Q: The target is a FimD/PapC C-terminal domain-containing protein from an unclassified Pseudomonas.

Target sequence: MPRRGAVVKASFAASRSEKALLNVRLKDGKQPPFGTPITNEKGASAGVVGQAGQVLLSVGEGKVYQMKWGEKAEQSCRIELDVSKALLVDGYRVADAVCK

Starting antibody Fv, with heavy (HC) and light (LC) chains each numbered sequentially: VH: QVQLVQSGGEVKKPGASVKVSCKASGYTFTDYSISWVRQAPGQGLEWMGWIDSNDGRTNYEQKFQGRVTMTTDTSTGTAYMELRSLTSDDTAVYYCARADLEFYGGKPTITMGVWGQGTTVTVSS VL: DIQLTQSPDSLAVSLGERATINCKSSQSLYDKDLGKNRLAWYQQKPGQPPKLLIYWASTLASGVPDRFSGSGSGTDFTLTISSLQAEDVAVYYCQQRDDLHFTFGGGTKVDIK

A: Every structure and binding effect described here is a computational prediction, not a measurement.

Q: What does HC Ile110Pro/LC Arg38Ser do?

A: The variant is predicted to be neutral, so the start remains the running best. In CDR-H3, proline keeps isoleucine's packing against target Leu87 and Val94 but loses Val89. In CDR-L1, serine gives up the salt bridge to target Asp96, so neither lost contact seems essential.

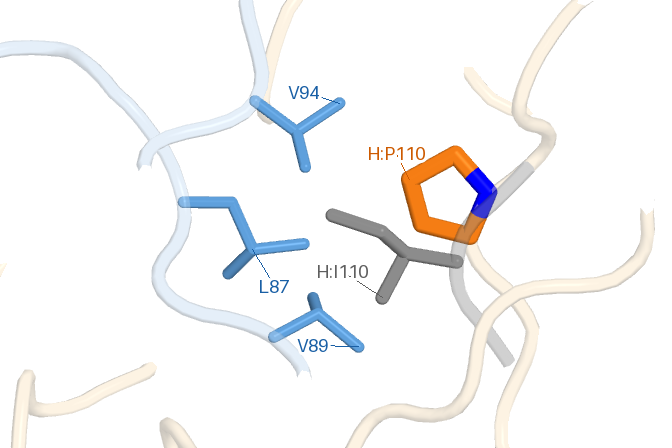
HC Ile110Pro beside target Leu87, Val89 and Val94, with the old side chain gray, the new one orange and target residues blue. In every panel, a dashed line is a polar contact in that particular model; the text goes by what most predictions agree on, which may be fewer bonds.

Q: And HC Ser33Thr/Arg57Glu?

A: Predicted binding is weaker. Ser33 in CDR-H1 packs against target Leu87 and hydrogen-bonds to the Leu88 backbone, while Arg57 in CDR-H2 rests on target Ser84. Glutamate might seem to suit the nearby target Arg93, but the variant cannot be placed reliably, leaving the cause open.

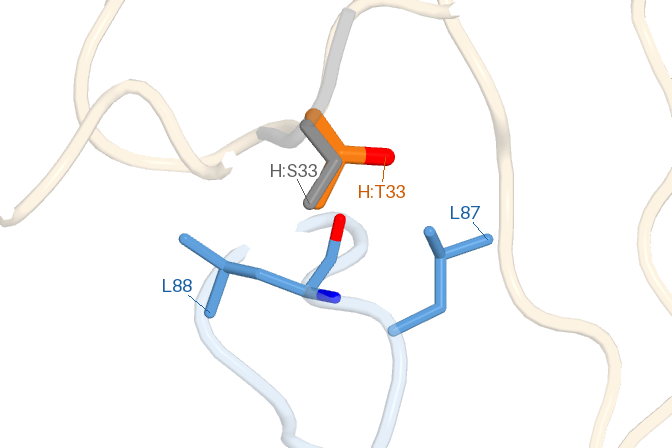
HC Ser33Thr, overlaid on the earlier pose, with target Leu87 and Leu88.

Q: What about HC Leu101Trp/LC Leu100Phe?

A: Predicted affinity falls sharply. The leucines, in CDR-H3 and CDR-L3, lie against target Val89 and Lys85 respectively. Aromatic rings may crowd the interface, though the new pose is too uncertain to tell.

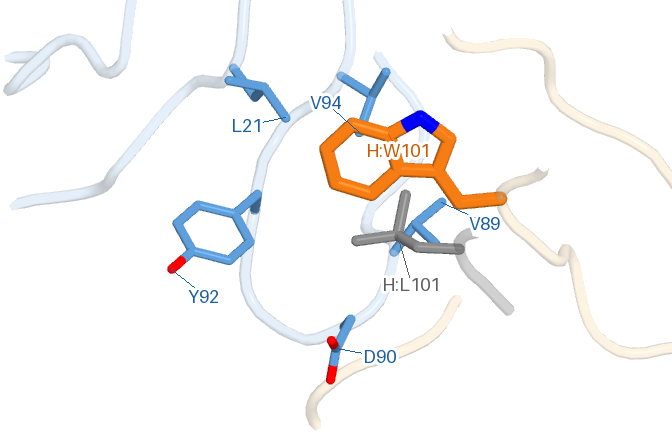
HC Leu101Trp near target Leu21, Val89 and Val94.

Q: How does HC Arg57Leu/LC Asp31Tyr fare?

A: It is predicted to be highly damaging. Leucine removes the arginine that meets target Ser84, and tyrosine adds bulk at a CDR-L1 position with no stable contact. Without a dependable pose, neither mutation can be singled out.

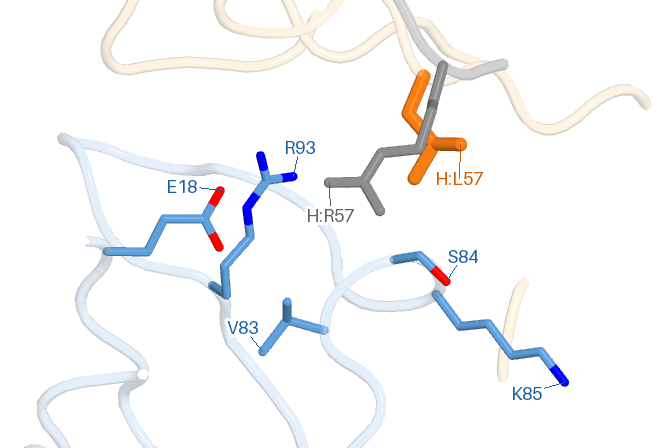
HC Arg57Leu, overlaid on the earlier pose, near target Ser84 and Arg93.

Q: What happens with HC Ala99Met/Asp100Ile?

A: Predicted binding is much weaker. Both original CDR-H3 residues graze target Val89, and Ala99 also brushes Leu87. The replacements could disturb the loop's base, but their placement is unresolved.

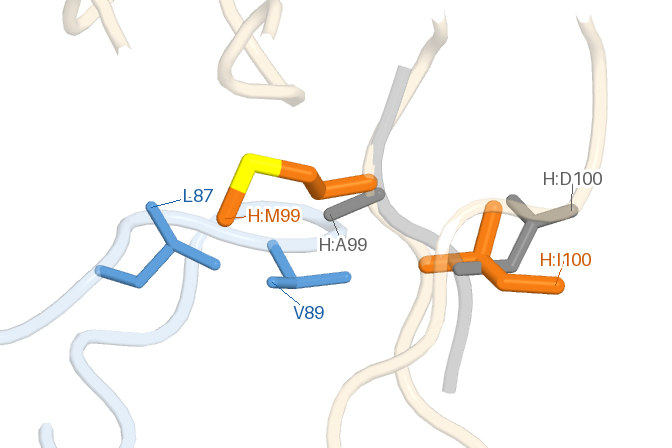
HC Ala99Met/Asp100Ile, overlaid on the earlier pose, with target Leu87 and Val89.

Q: And HC Ser33Gly/Asn54Leu/Asp100Asn/LC Arg38Phe?

A: Predicted affinity is lower, and the pose is uncertain. Glycine lacks the hydroxyl that bonds to the target Leu88 backbone, and phenylalanine cannot form a salt bridge with target Asp96. Asn54 in CDR-H2 and HC Asp100 make only glancing contacts to begin with, so the lost polar bonds are plausible causes.

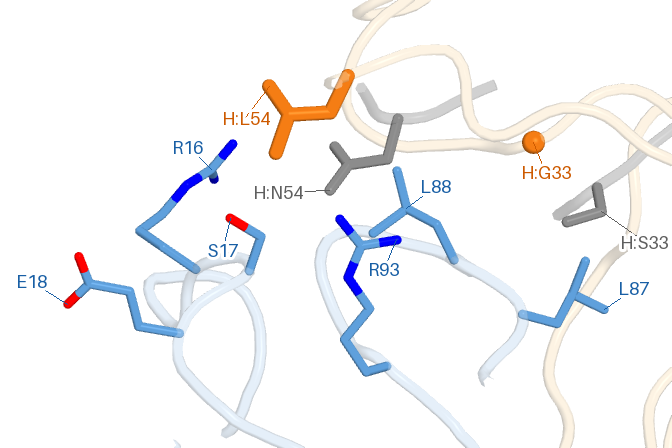
HC Ser33Gly/Asn54Leu near target Arg16, Leu87, Leu88 and Arg93.

Q: What does HC Ser33Thr/LC Leu100Asp give?

A: Predicted binding is stronger, and this becomes the running best. Threonine preserves serine's contacts with target Leu87 and Leu88. Aspartate only skims target Lys85, though its charge may suit that neighbor, so the contacts leave the gain largely unexplained. Threonine's acceptance here casts suspicion on Arg57Glu in the earlier pairing.

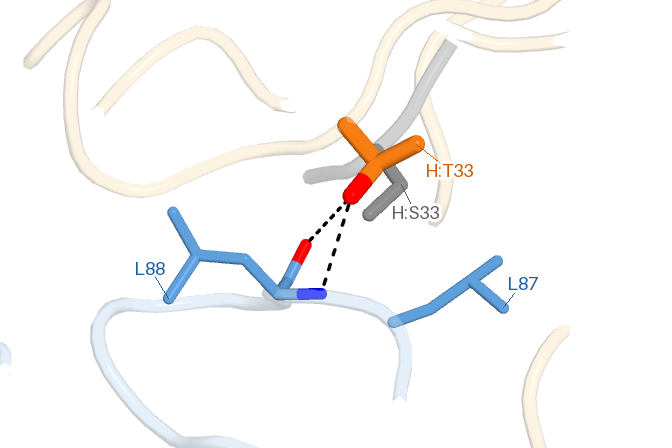
HC Ser33Thr with target Leu87 and Leu88.

Q: What about HC Asp52Pro/Phe103Tyr?

A: The pair is predicted to be deleterious. Proline in CDR-H2 still packs against target Leu88 but loses the salt bridge to Arg93, and a new hydrogen bond from HC Asn54 to that arginine apparently does not compensate. Tyrosine in CDR-H3 loosens the contact with target Leu21, and HC Arg57 loses a bond to the target Ser84 backbone.

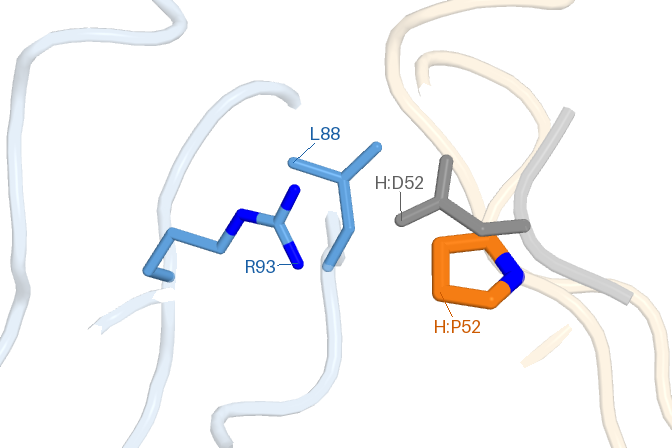
HC Asp52Pro with target Leu88 and Arg93.

Q: How about HC Pro108Phe/LC Asp33Tyr?

A: Predicted affinity rises, and both mutations join the running best. Pro108 in CDR-H3 covers target Leu21 and Asn23. Phenylalanine extends that to Leu22, Gln54 and Val94 while keeping its backbone bond to Asn23. In CDR-L1, tyrosine packs against target Arg25, where aspartate made a backbone bond and also touched Val98. The ring's broader coverage at HC 108 is a likely contributor, though it is not isolated.

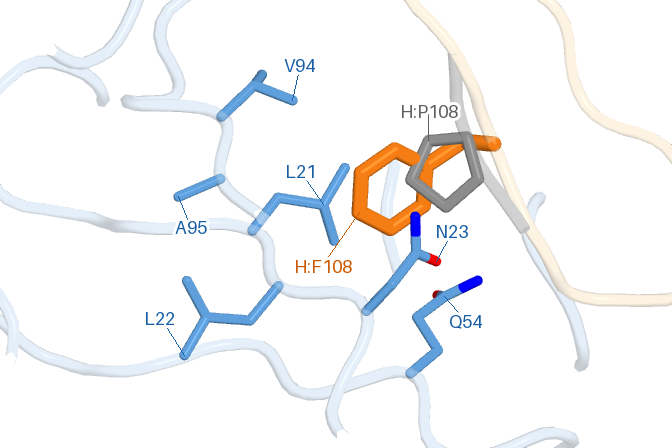
HC Pro108Phe among target Leu21, Leu22, Asn23, Gln54 and Val94.

Q: And HC Ala99Leu/Asp100Thr/Phe103Ile/LC Asp100Asn?

A: This set is predicted to be beneficial and becomes the running best. HC Leu99 and LC Asn100 both pack against target Leu87, which their predecessors only grazed. The asparagine also hydrogen-bonds to the target Lys85 backbone, and HC Arg57 gains a bond to that of Ala86. HC Thr100 stays peripheral. Together these gains may outweigh HC Ile103 leaving target Leu21, and HC Thr33 and LC Phe102 leaving Leu87.

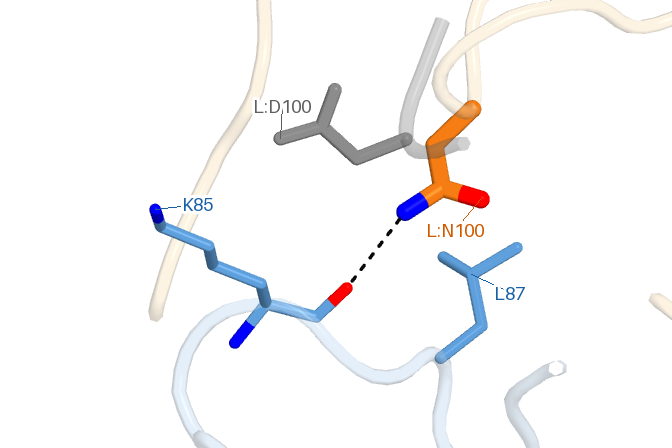
LC Asp100Asn with target Lys85 and Leu87.

Q: What does HC Thr30Tyr/Ile110Leu do?

A: Predicted affinity is essentially unchanged, so neither is kept. Leucine covers the same hydrophobic target residues as isoleucine: Leu87, Val89 and Val94. Tyrosine in CDR-H1 merely brushes target Lys9 and Leu88.

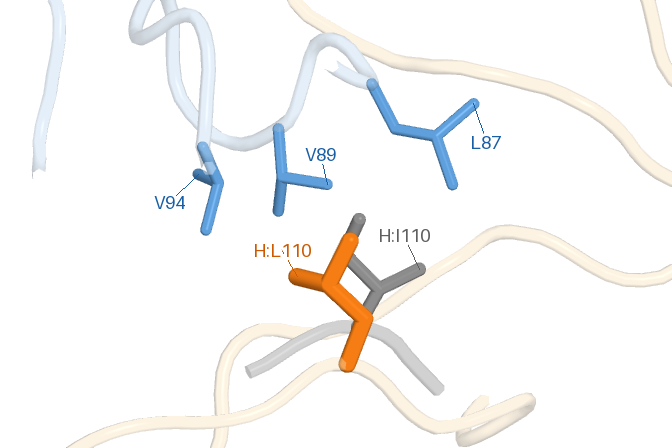
HC Ile110Leu against target Leu87, Val89 and Val94.

Q: What about HC Thr100Arg/Phe108Asn/Ile110Arg/LC Ser62Thr?

A: Predicted binding is weaker. Asn108 adds a hydrogen bond to target Asn23 but retains only Leu21 of the ring's packing partners. Arg110 loses target Val89 and brings charge to a nonpolar patch. Either could be costly, as could the bonds lost from HC Arg57 and Gly106 to target Ala86 and Gln54. HC Arg100 stays marginal, and LC Thr62 in CDR-L2 has no lasting contact.

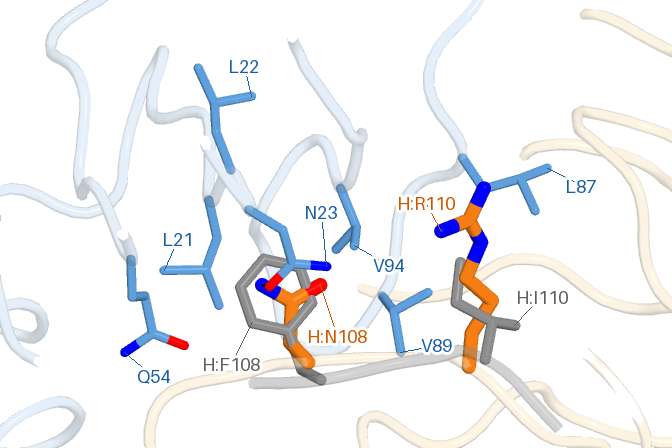
HC Phe108Asn/Ile110Arg near target Leu21, Asn23, Leu87 and Val94.

Q: And HC Leu99Met/Tyr104Glu?

A: The variant is predicted to be tolerated, without displacing the running best. Methionine trades packing on target Leu87 for a light touch on Val89, and CDR-H3 position 104 stays clear of the target either way. Methionine alone therefore seems unlikely to explain the earlier loss with HC Ala99Met/Asp100Ile.

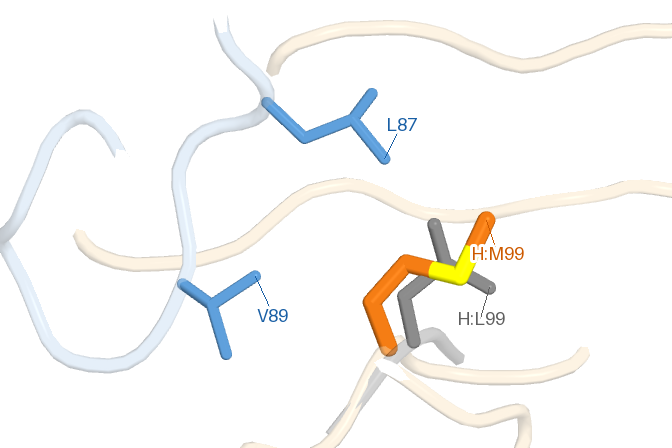
HC Leu99Met with target Leu87 and Val89.

Q: How does HC Ile110Met/LC Asn100Arg fare?

A: Predicted affinity falls. Methionine keeps isoleucine's partners, but arginine loses asparagine's bond to the target Lys85 backbone and its packing on Leu87. HC Arg57 also lets go of target Ala86. A long positive side chain beside target Lys85 may be the problem.

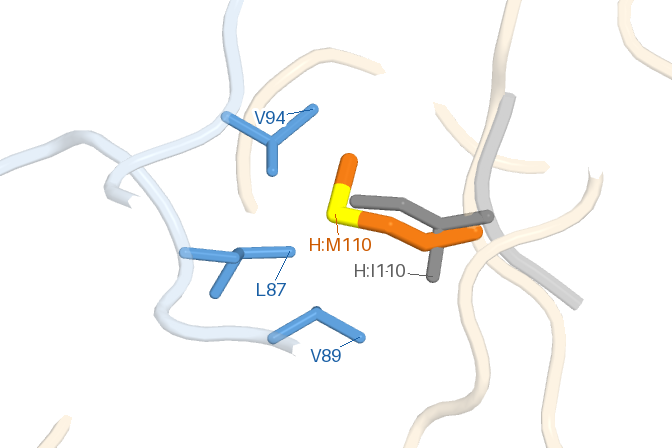
HC Ile110Met against target Leu87, Val89 and Val94.

Q: What happens with HC Asp31Ser/Arg57Val/Ile103Glu/LC Asn100Gly?

A: Predicted binding stays about level, and the running best stands. Ser31 in CDR-H1 keeps the backbone bonds to target Asp90 and Gly91. HC Val57 and LC Gly100 abandon the target stretch from Ser84 to Leu87, while HC Glu103 gains a hydrogen bond to target Gln54. Those losses are either offset or cheaper than they look.

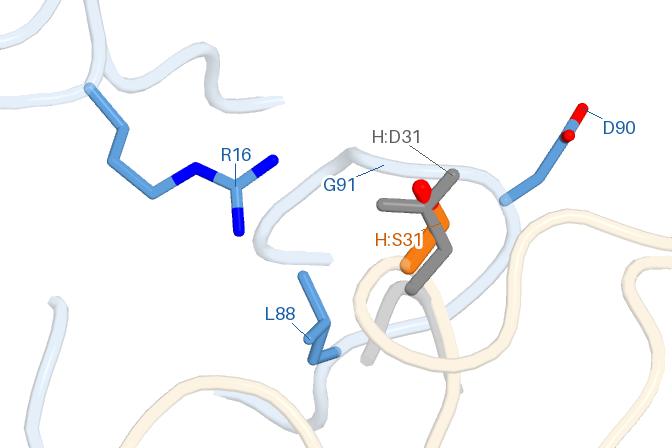
HC Asp31Ser near target Asp90 and Gly91.

Q: And HC Tyr32Arg/Arg57Asn/Ile103Val/Phe108Glu?

A: Predicted affinity is far lower. Arg32 in CDR-H1 forms a salt bridge with target Asp90 but loses tyrosine's packing on Val89. Glu108 hydrogen-bonds to target Asn23 and Gln54 yet gives up most of the ring's packing. Asn57 loses arginine's bonds to the target backbone, and Val103 makes no steady contact. The new polar bonds seem a poor exchange for aromatic coverage.

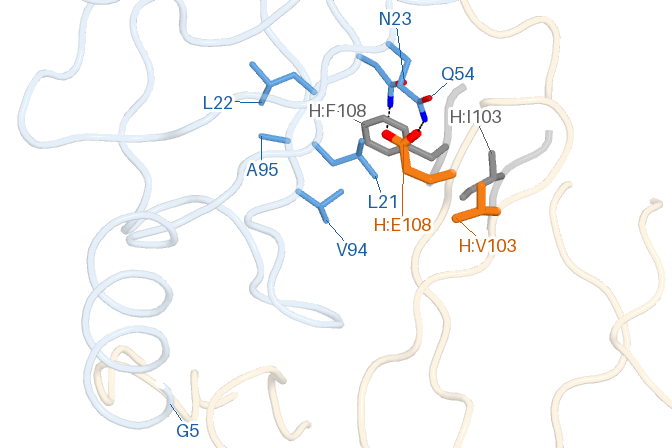
HC Phe108Glu/Ile103Val near target Leu21, Asn23, Gln54 and Val94.

Q: Which design comes out best overall?

A: The one carrying HC Ser33Thr/Ala99Leu/Asp100Thr/Phe103Ile/Pro108Phe and LC Asp33Tyr/Leu100Asn. Its predicted binding is much stronger than the start's, with moderate confidence in the modelled interface.

Final sequence: VH: QVQLVQSGGEVKKPGASVKVSCKASGYTFTDYTISWVRQAPGQGLEWMGWIDSNDGRTNYEQKFQGRVTMTTDTSTGTAYMELRSLTSDDTAVYYCARLTLEIYGGKFTITMGVWGQGTTVTVSS VL: DIQLTQSPDSLAVSLGERATINCKSSQSLYDKYLGKNRLAWYQQKPGQPPKLLIYWASTLASGVPDRFSGSGSGTDFTLTISSLQAEDVAVYYCQQRDDNHFTFGGGTKVDIK

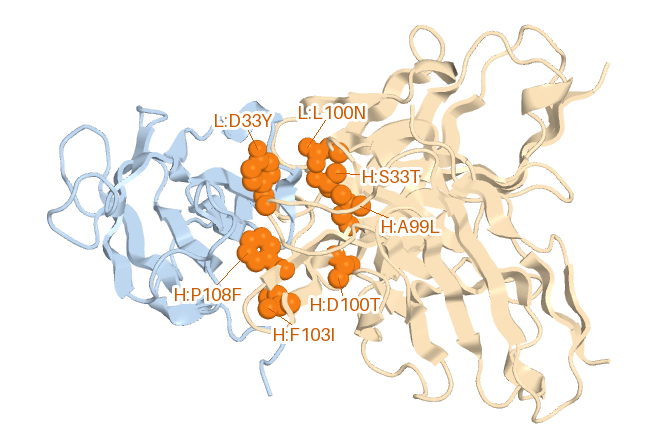
The final complex, with the target pale blue, the binder pale orange and side chains that differ from the start as orange spheres.

Q: What does this target want from a binder?

A: The predictions favor nonpolar coverage of target Leu21, Leu87, Val89 and Val94, supplied by phenylalanine at HC 108, isoleucine or leucine at HC 110, and leucine at HC 99 and 101. Around that core, they favor HC 31 and a small hydroxyl residue at HC 33 bonding to the target backbone, HC Tyr32 against target Val89 and Asp90, and HC Asp52 and Asp55 facing target Arg93. LC Asn100 suits the target Lys85 backbone, though glycine is tolerated in one combination.

They disfavor variants with polar or charged residues at HC 108, arginine at HC 32, HC 110 or LC 100, proline at HC 52, or aromatic rings at HC 101 and LC 100 together. Replacing HC Arg57 is risky, though valine is tolerated in one setting. Because every variant combines mutations, each single-position preference remains an inference.